Antibody substitutions against a bacterial cytoplasmic protein

The antibody Fv studied here covers a surface of loops and helices on its target, a bacterial cytoplasmic protein. One loop presents a phenylalanine, a glycine and a lysine, and a neighboring helix carries several aromatic side chains. Every complex described is a computed model, and every binding outcome is a prediction from such models, not a measurement.

Target sequence: MDPTLIKAAINQVMPFGKYAGRRLFHLPEPYLVWFHKQGFPESKLGEQLALMYEIKLNGLESVVEPLLDDD

Starting design: VH: QVQLVQSGAEVKKPGASVKVSCKASGYTFFNYLINWMRQAPGQGLEWMGWIDNDDGDTTYADKFQGRVTFTLDTSISTAYMELSRLRSDDTAVYYCARDDWGAYGILEYWGQGTLVTVSS VL: DVVMTQSPLSLPVTLGQPASISCRSSQSFLNPNVPTPLHWYLQKPGQSPQLLIYLVSNRFSGVPDRFSGSGSGTDFTLKISRVEAEDVGVYYCMQLLGPTSTFGQGTKLEIK

A model of the two together, with the target as the first chain:
């Protein structure tokens, strides 16, 4: 798993919907589960949502949290 | 099958408030946003905002901020829209519609509409 | 504020002829890495609006293939290849930008 891809995904800002403006790291797990059930969008954002879903599924938030950008 | 059933027509005087209900039925495990729209006679659709069925979080369109309140009664799967300080130009059909989890803003399920008439 | 501008606002069409409806956004959601949240609705006389096209070009279940959507950036188009009597009504585009939605003014399609 490429750390550069992880860093990009967790820092990506959600561009639309209820959680627009949040970094994907801060999306609620049930929202990511809903995307998983519907199918992630066929896009770079969709790949990043899928990666964030896997991070939460495997309980890896604390492992990746140091890669969050400062804001 | 998901259905949204709204309360009946209302007649109000200027300065009053109106509360329209939207009861969701049908099988669902998903969180969703109930969106509210209105349509004045002979006019287009206007988005008013949404309420999250899970935690009651709301977003209001700027035009309605301060006059509209969305609430829930989760025990009967019903959302409410209350519009205060009514004016004659608030005469419209009011619609609720469902957006699953607020992801893409796709409004697949719509209520039948509620006519609110504001006249002196 | 985001404004969605439809043209034409009134569209009389002869049965069997094509129709085209334009929707232009005052603000573009240009991100090639995400789907564009632009949708089309039809409101038939006396009915609630119904979904036709979602995410620019995807036909909703049960929508005839004579309906198609296209566009990008600020400019989007709904086409009906061959207008039928059941297509009468008012067509709306809608765009989600951030957490909020905006409808176009509507295009009333009528049979001449």

Residues are numbered sequentially along each chain. Antibody residues are marked heavy or light, and unmarked residues belong to the target. Each design is made from and compared with the current lead, which at first is the starting design.

1. Light N33, in CDR-L1, rests against K44 and hydrogen-bonds through backbone groups with S43 and L45. Is binding lost with light N33M? No, it is predicted to be preserved. Methionine keeps the S43 and K44 contacts and reaches Q12, while the L45 bond and the contact of heavy D100 with W34 disappear. The gains and losses may cancel. The current lead stays.

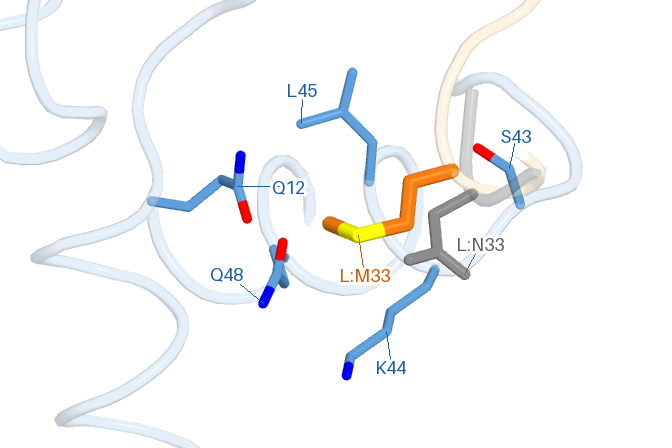
Light N33M, with the old side chain gray, the new one orange, and target residues including Q12, S43, K44 and L45 blue. Throughout, dashed lines are the polar contacts of just the one model drawn; the text follows the consensus of the predictions, so the two can differ.

2. Heavy A103, in CDR-H3, sits against the helix residues Y31, W34 and F35. Does heavy A103F strengthen, weaken or preserve binding? It weakens it, by this prediction. The model finds no reliable pose, so the new contacts are unknown. A ring may be too large for the space among these aromatics, and alanine stays.

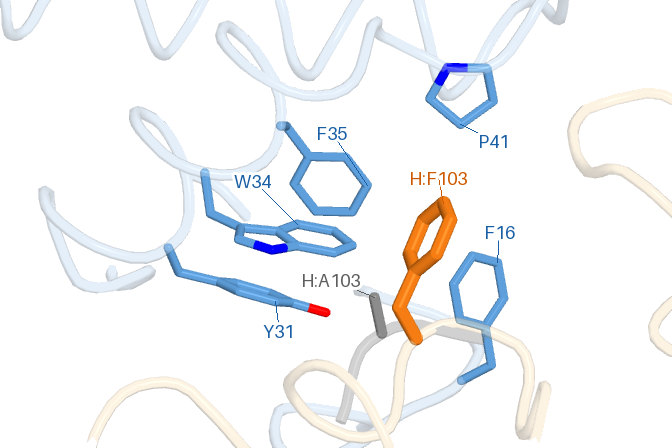
Heavy A103F with target residues F16, Y31, W34, F35 and P41.

3. Heavy D52, in CDR-H2, lies against K18 and forms a salt bridge with it. Is binding diminished in the heavy D52E variant? No, predicted binding is about the same. The pose shifts and glutamate hydrogen-bonds to Y19 instead. Some contacts are lost, but heavy D99 takes over the salt bridge and light L97 gains a backbone bond with G17, which may compensate. The current lead keeps aspartate.

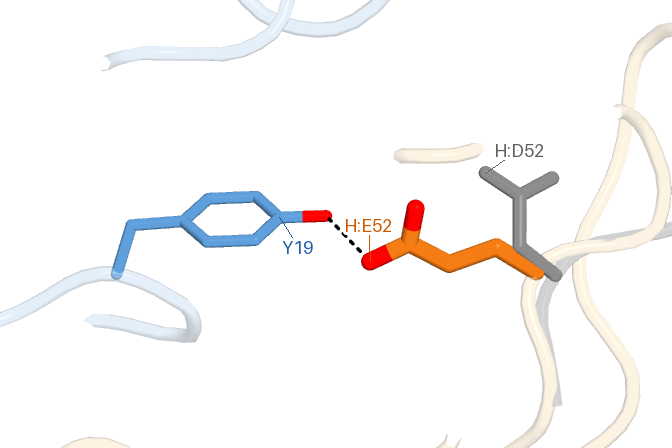
Heavy D52E with target Y19, the old binder laid onto the new pose.

4. Light P99, in CDR-L3, only grazes G17 and A20. Is binding lost with light P99T? No, a gain is predicted. Threonine itself just brushes G17, K18 and A20, but the heavy G102 backbone now bonds to Y31 and light P37 meets F16. Removing proline's rigid ring may help the loops settle. This design becomes the current lead.

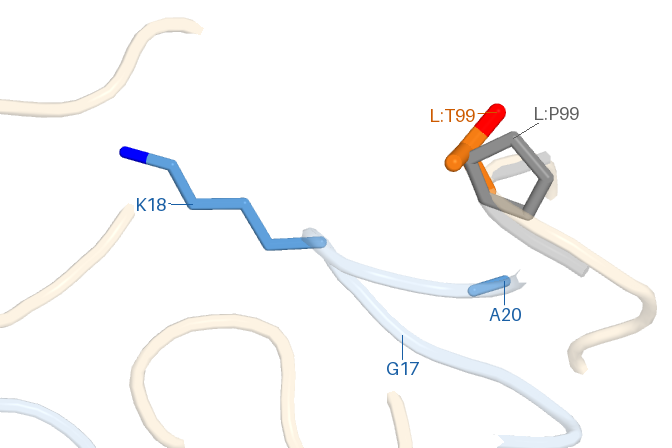
Light P99T with target residues G17, K18 and A20.

5. Heavy Y104, in CDR-H3, nestles against F16, F35 and P41. What is the best estimate for heavy Y104V? Much weaker binding is predicted, and no dependable pose emerges. Valine is probably too short to replace a ring that spans both loop and helix residues. Tyrosine stays.

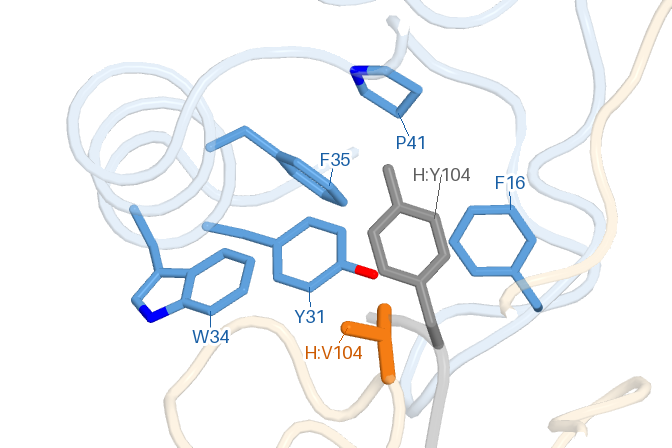
Heavy Y104V with target residues including F16, F35 and P41.

6. Heavy N31, in CDR-H1, makes only glancing contact with W34. Is binding diminished in the heavy N31D variant? No, it is undiminished in the model. Aspartate has no consistent contact with the target, suggesting that this side chain matters little. The current lead is unchanged.

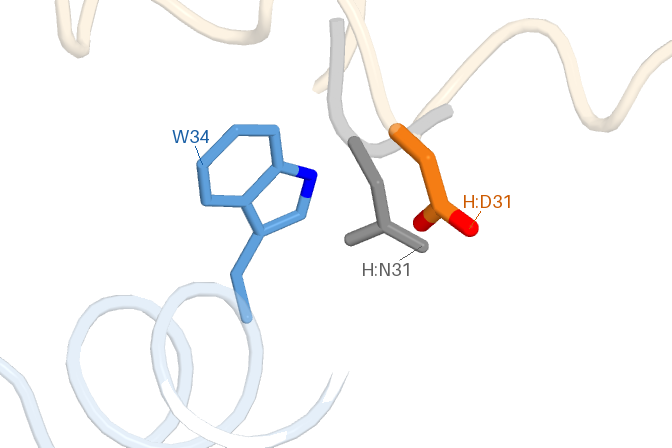
Heavy N31D with target W34.

7. Light L96, in CDR-L3, presses against F16. Is binding lost with light L96I? Yes, predicted binding declines. Isoleucine only skims F16 and G17. It is the same size as leucine but branches closer to the backbone, a shape that seems to fit the ring less well. Leucine stays.

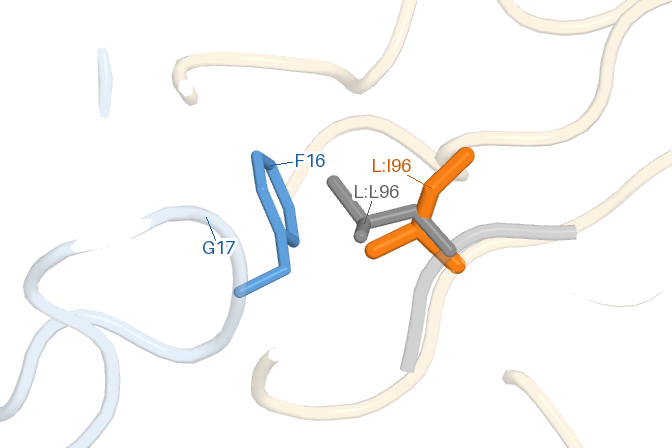
Light L96I with target residues F16 and G17.

8. Light T99 lies loosely beside G17, K18 and A20. Does light T99S strengthen, weaken or preserve binding? It strengthens it, by the computed estimate. Serine touches G17 and A20 only faintly, and heavy D100 loses its contact with W34, so the contacts do not explain the gain. Serine is carried forward in the current lead.

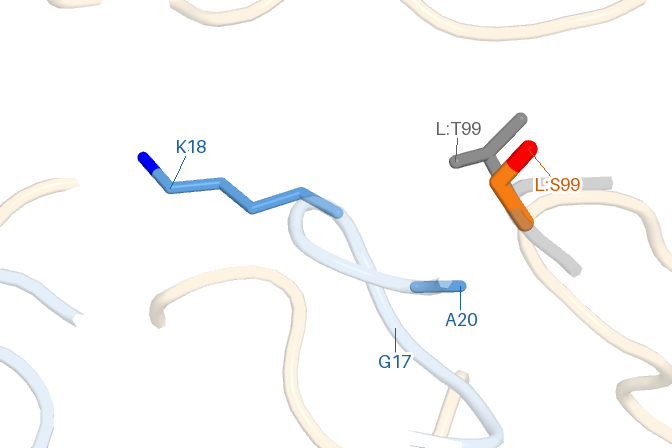
Light T99S with target residues G17, K18 and A20.

9. Heavy D52 pairs its negative charge with K18. Is binding diminished in the heavy D52W variant? Yes, predicted binding is greatly diminished. Tryptophan lies against K18 in a shifted pose, and the lysine loses its packing with heavy L33 and heavy W50 and its backbone bond with heavy G102. Heavy D54 and heavy D55 supply new salt bridges, apparently not enough. Since glutamate is tolerated, the likely problem is bulk that disrupts the packing around K18. Aspartate stays.

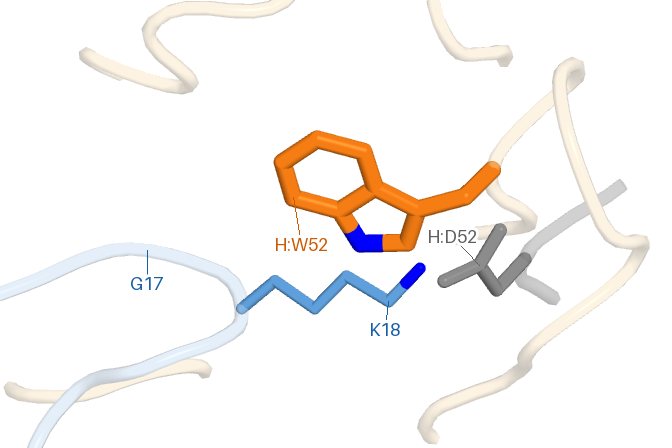
Heavy D52W with target residues G17 and K18.

10. Light G98, in CDR-L3, shares a backbone hydrogen bond with G17. Is binding lost with light G98R? Yes, it is predicted to fall sharply. Arginine keeps the bond and adds contact with A20, and heavy D100 regains W34, but light P35 parts from L45. A large side chain may strain the fit of the light chain despite the added contacts. Glycine stays.

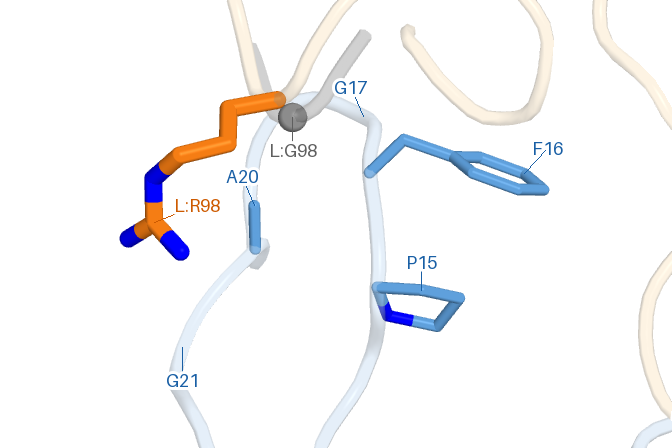
Light G98R with target residues including F16, G17 and A20.

11. Light G98I replaces the same glycine, the backbone partner of G17. Does it strengthen, weaken or preserve binding? It weakens it greatly, by this prediction. Isoleucine makes only marginal contact with P15, F16, G17 and A20. The backbone bond is gone, light L96 leaves F16, and light P35 again leaves L45. Both substitutions suggest a need for glycine's small size or backbone freedom, and the current lead keeps it.

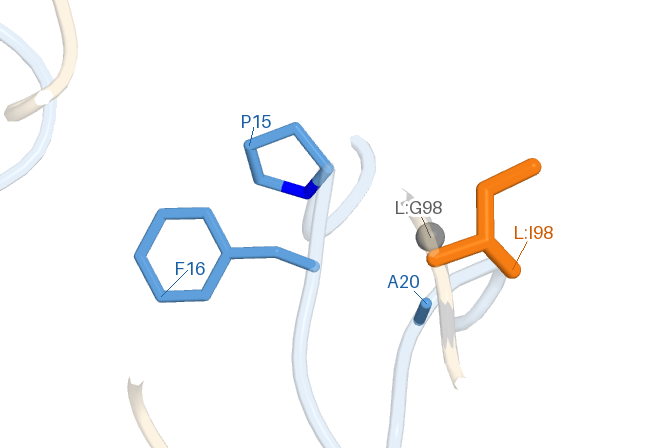
Light G98I with target residues P15, F16 and A20.

12. Heavy W101, in CDR-H3, lies across P30, Y31 and W34 on the helix. Is binding diminished in the heavy W101F variant? No, predicted binding is greatly enhanced. Phenylalanine gives up P30 but keeps Y31 and W34, while heavy D100 regains W34 and heavy N31 adds a backbone bond to K18. The smaller ring may let the heavy loops seat more closely. This design becomes the current lead.

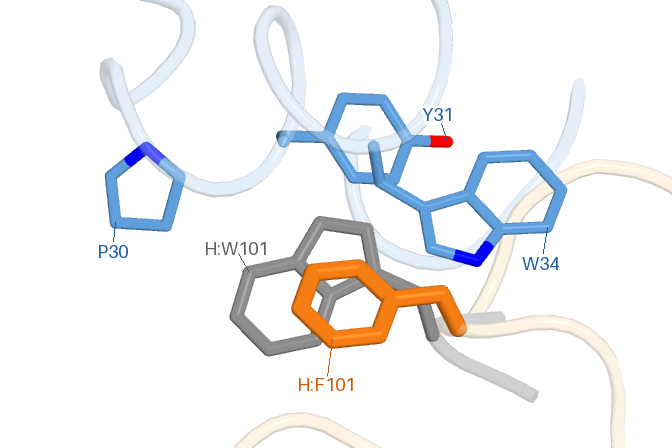
Heavy W101F with target residues P30, Y31 and W34.

13. Heavy G102, in CDR-H3, uses its backbone to hydrogen-bond with K18 and Y31. Is binding lost with heavy G102D? Yes, a steep decline is predicted, and the pose is uncertain. Although an acid could attract the nearby lysine, there is probably no room for it where the backbone approaches so closely. Glycine stays.

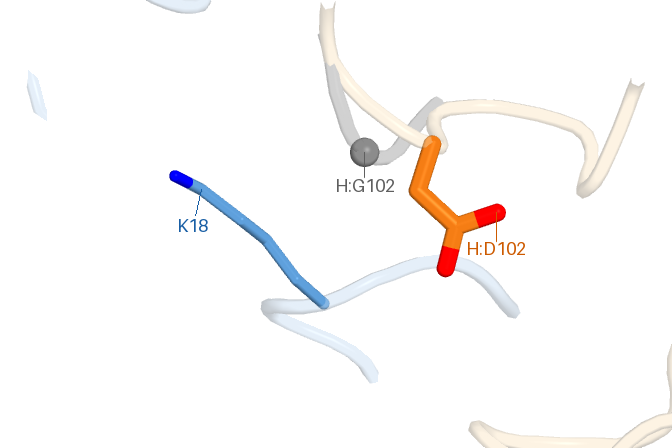
Heavy G102D with target K18.

14. In the current lead, heavy A103 tucks against W34 and F35. What is the best estimate for heavy A103I? Binding is expected to be much weaker. Isoleucine contacts Y31 as well, and heavy F101 reaches P30, but heavy Y104 loses F35, heavy D100 loses W34, and heavy N31 loses its bond to K18. As with phenylalanine here, extra bulk probably crowds the interface. Alanine stays.

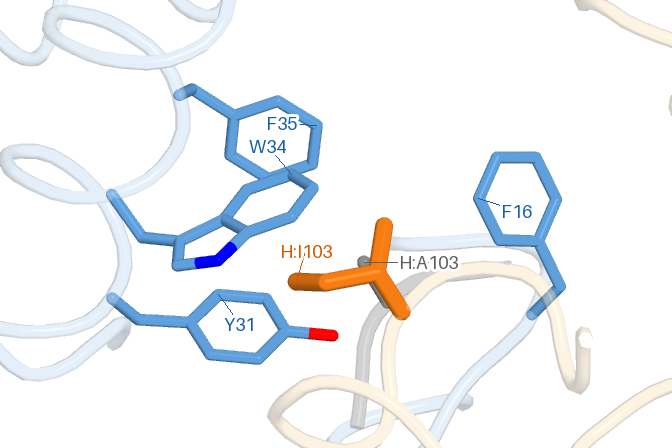
Heavy A103I with target residues F16, Y31, W34 and F35.

15. Heavy G102E puts a longer acid in place of the glycine bonded to K18 and Y31. Is binding diminished in this variant? Yes, modeled binding is far weaker, with no trustworthy pose from which to read contacts. Both acids may be too large or too costly to bury. The current lead stands.

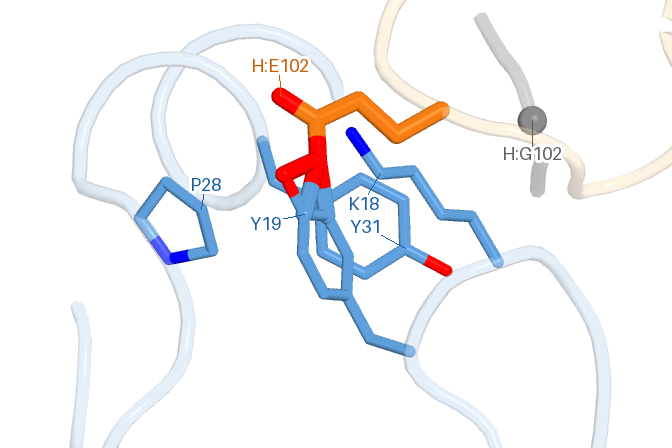
Heavy G102E with target residues K18, Y19, P28 and Y31.

The best of the series is design 12, which differs from the start by light P99S and heavy W101F. Its predicted binding is far better than that of the starting design, and its interface is modeled with confidence.

Final design: VH: QVQLVQSGAEVKKPGASVKVSCKASGYTFFNYLINWMRQAPGQGLEWMGWIDNDDGDTTYADKFQGRVTFTLDTSISTAYMELSRLRSDDTAVYYCARDDFGAYGILEYWGQGTLVTVSS VL: DVVMTQSPLSLPVTLGQPASISCRSSQSFLNPNVPTPLHWYLQKPGQSPQLLIYLVSNRFSGVPDRFSGSGSGTDFTLKISRVEAEDVGVYYCMQLLGSTSTFGQGTKLEIK

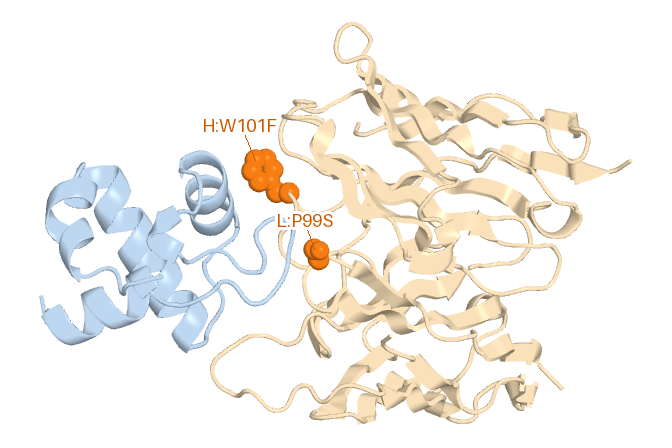
The final complex, with the target pale blue, the binder pale orange, and the side chains that differ from the start as orange spheres.

On the target's loop, the predictions favor enclosing K18 with hydrophobic heavy L33 and heavy W50 and having an acid at heavy 52, where aspartate and glutamate fare alike. They favor glycine at heavy 102 and light 98, whose backbones bond to K18 and G17. At light 99, serine ranks above threonine and threonine above proline, though none makes much contact.

On the aromatic surface, they favor phenylalanine over tryptophan at heavy 101 against Y31 and W34, a small alanine at heavy 103, and the tyrosine ring at heavy 104 across F16 and F35. Leucine at light 96 also covers F16, while light V34, light P35 and light P37 line the hydrophobic patch of P15, F16, P41 and L45. Heavy 31 and light 33 each tolerate the one substitution tried.

By these predictions, the changes to avoid are acids at heavy 102, added bulk at heavy 103 or light 98, a large ring at heavy 52, a short valine at heavy 104, and branching near the backbone at light 96.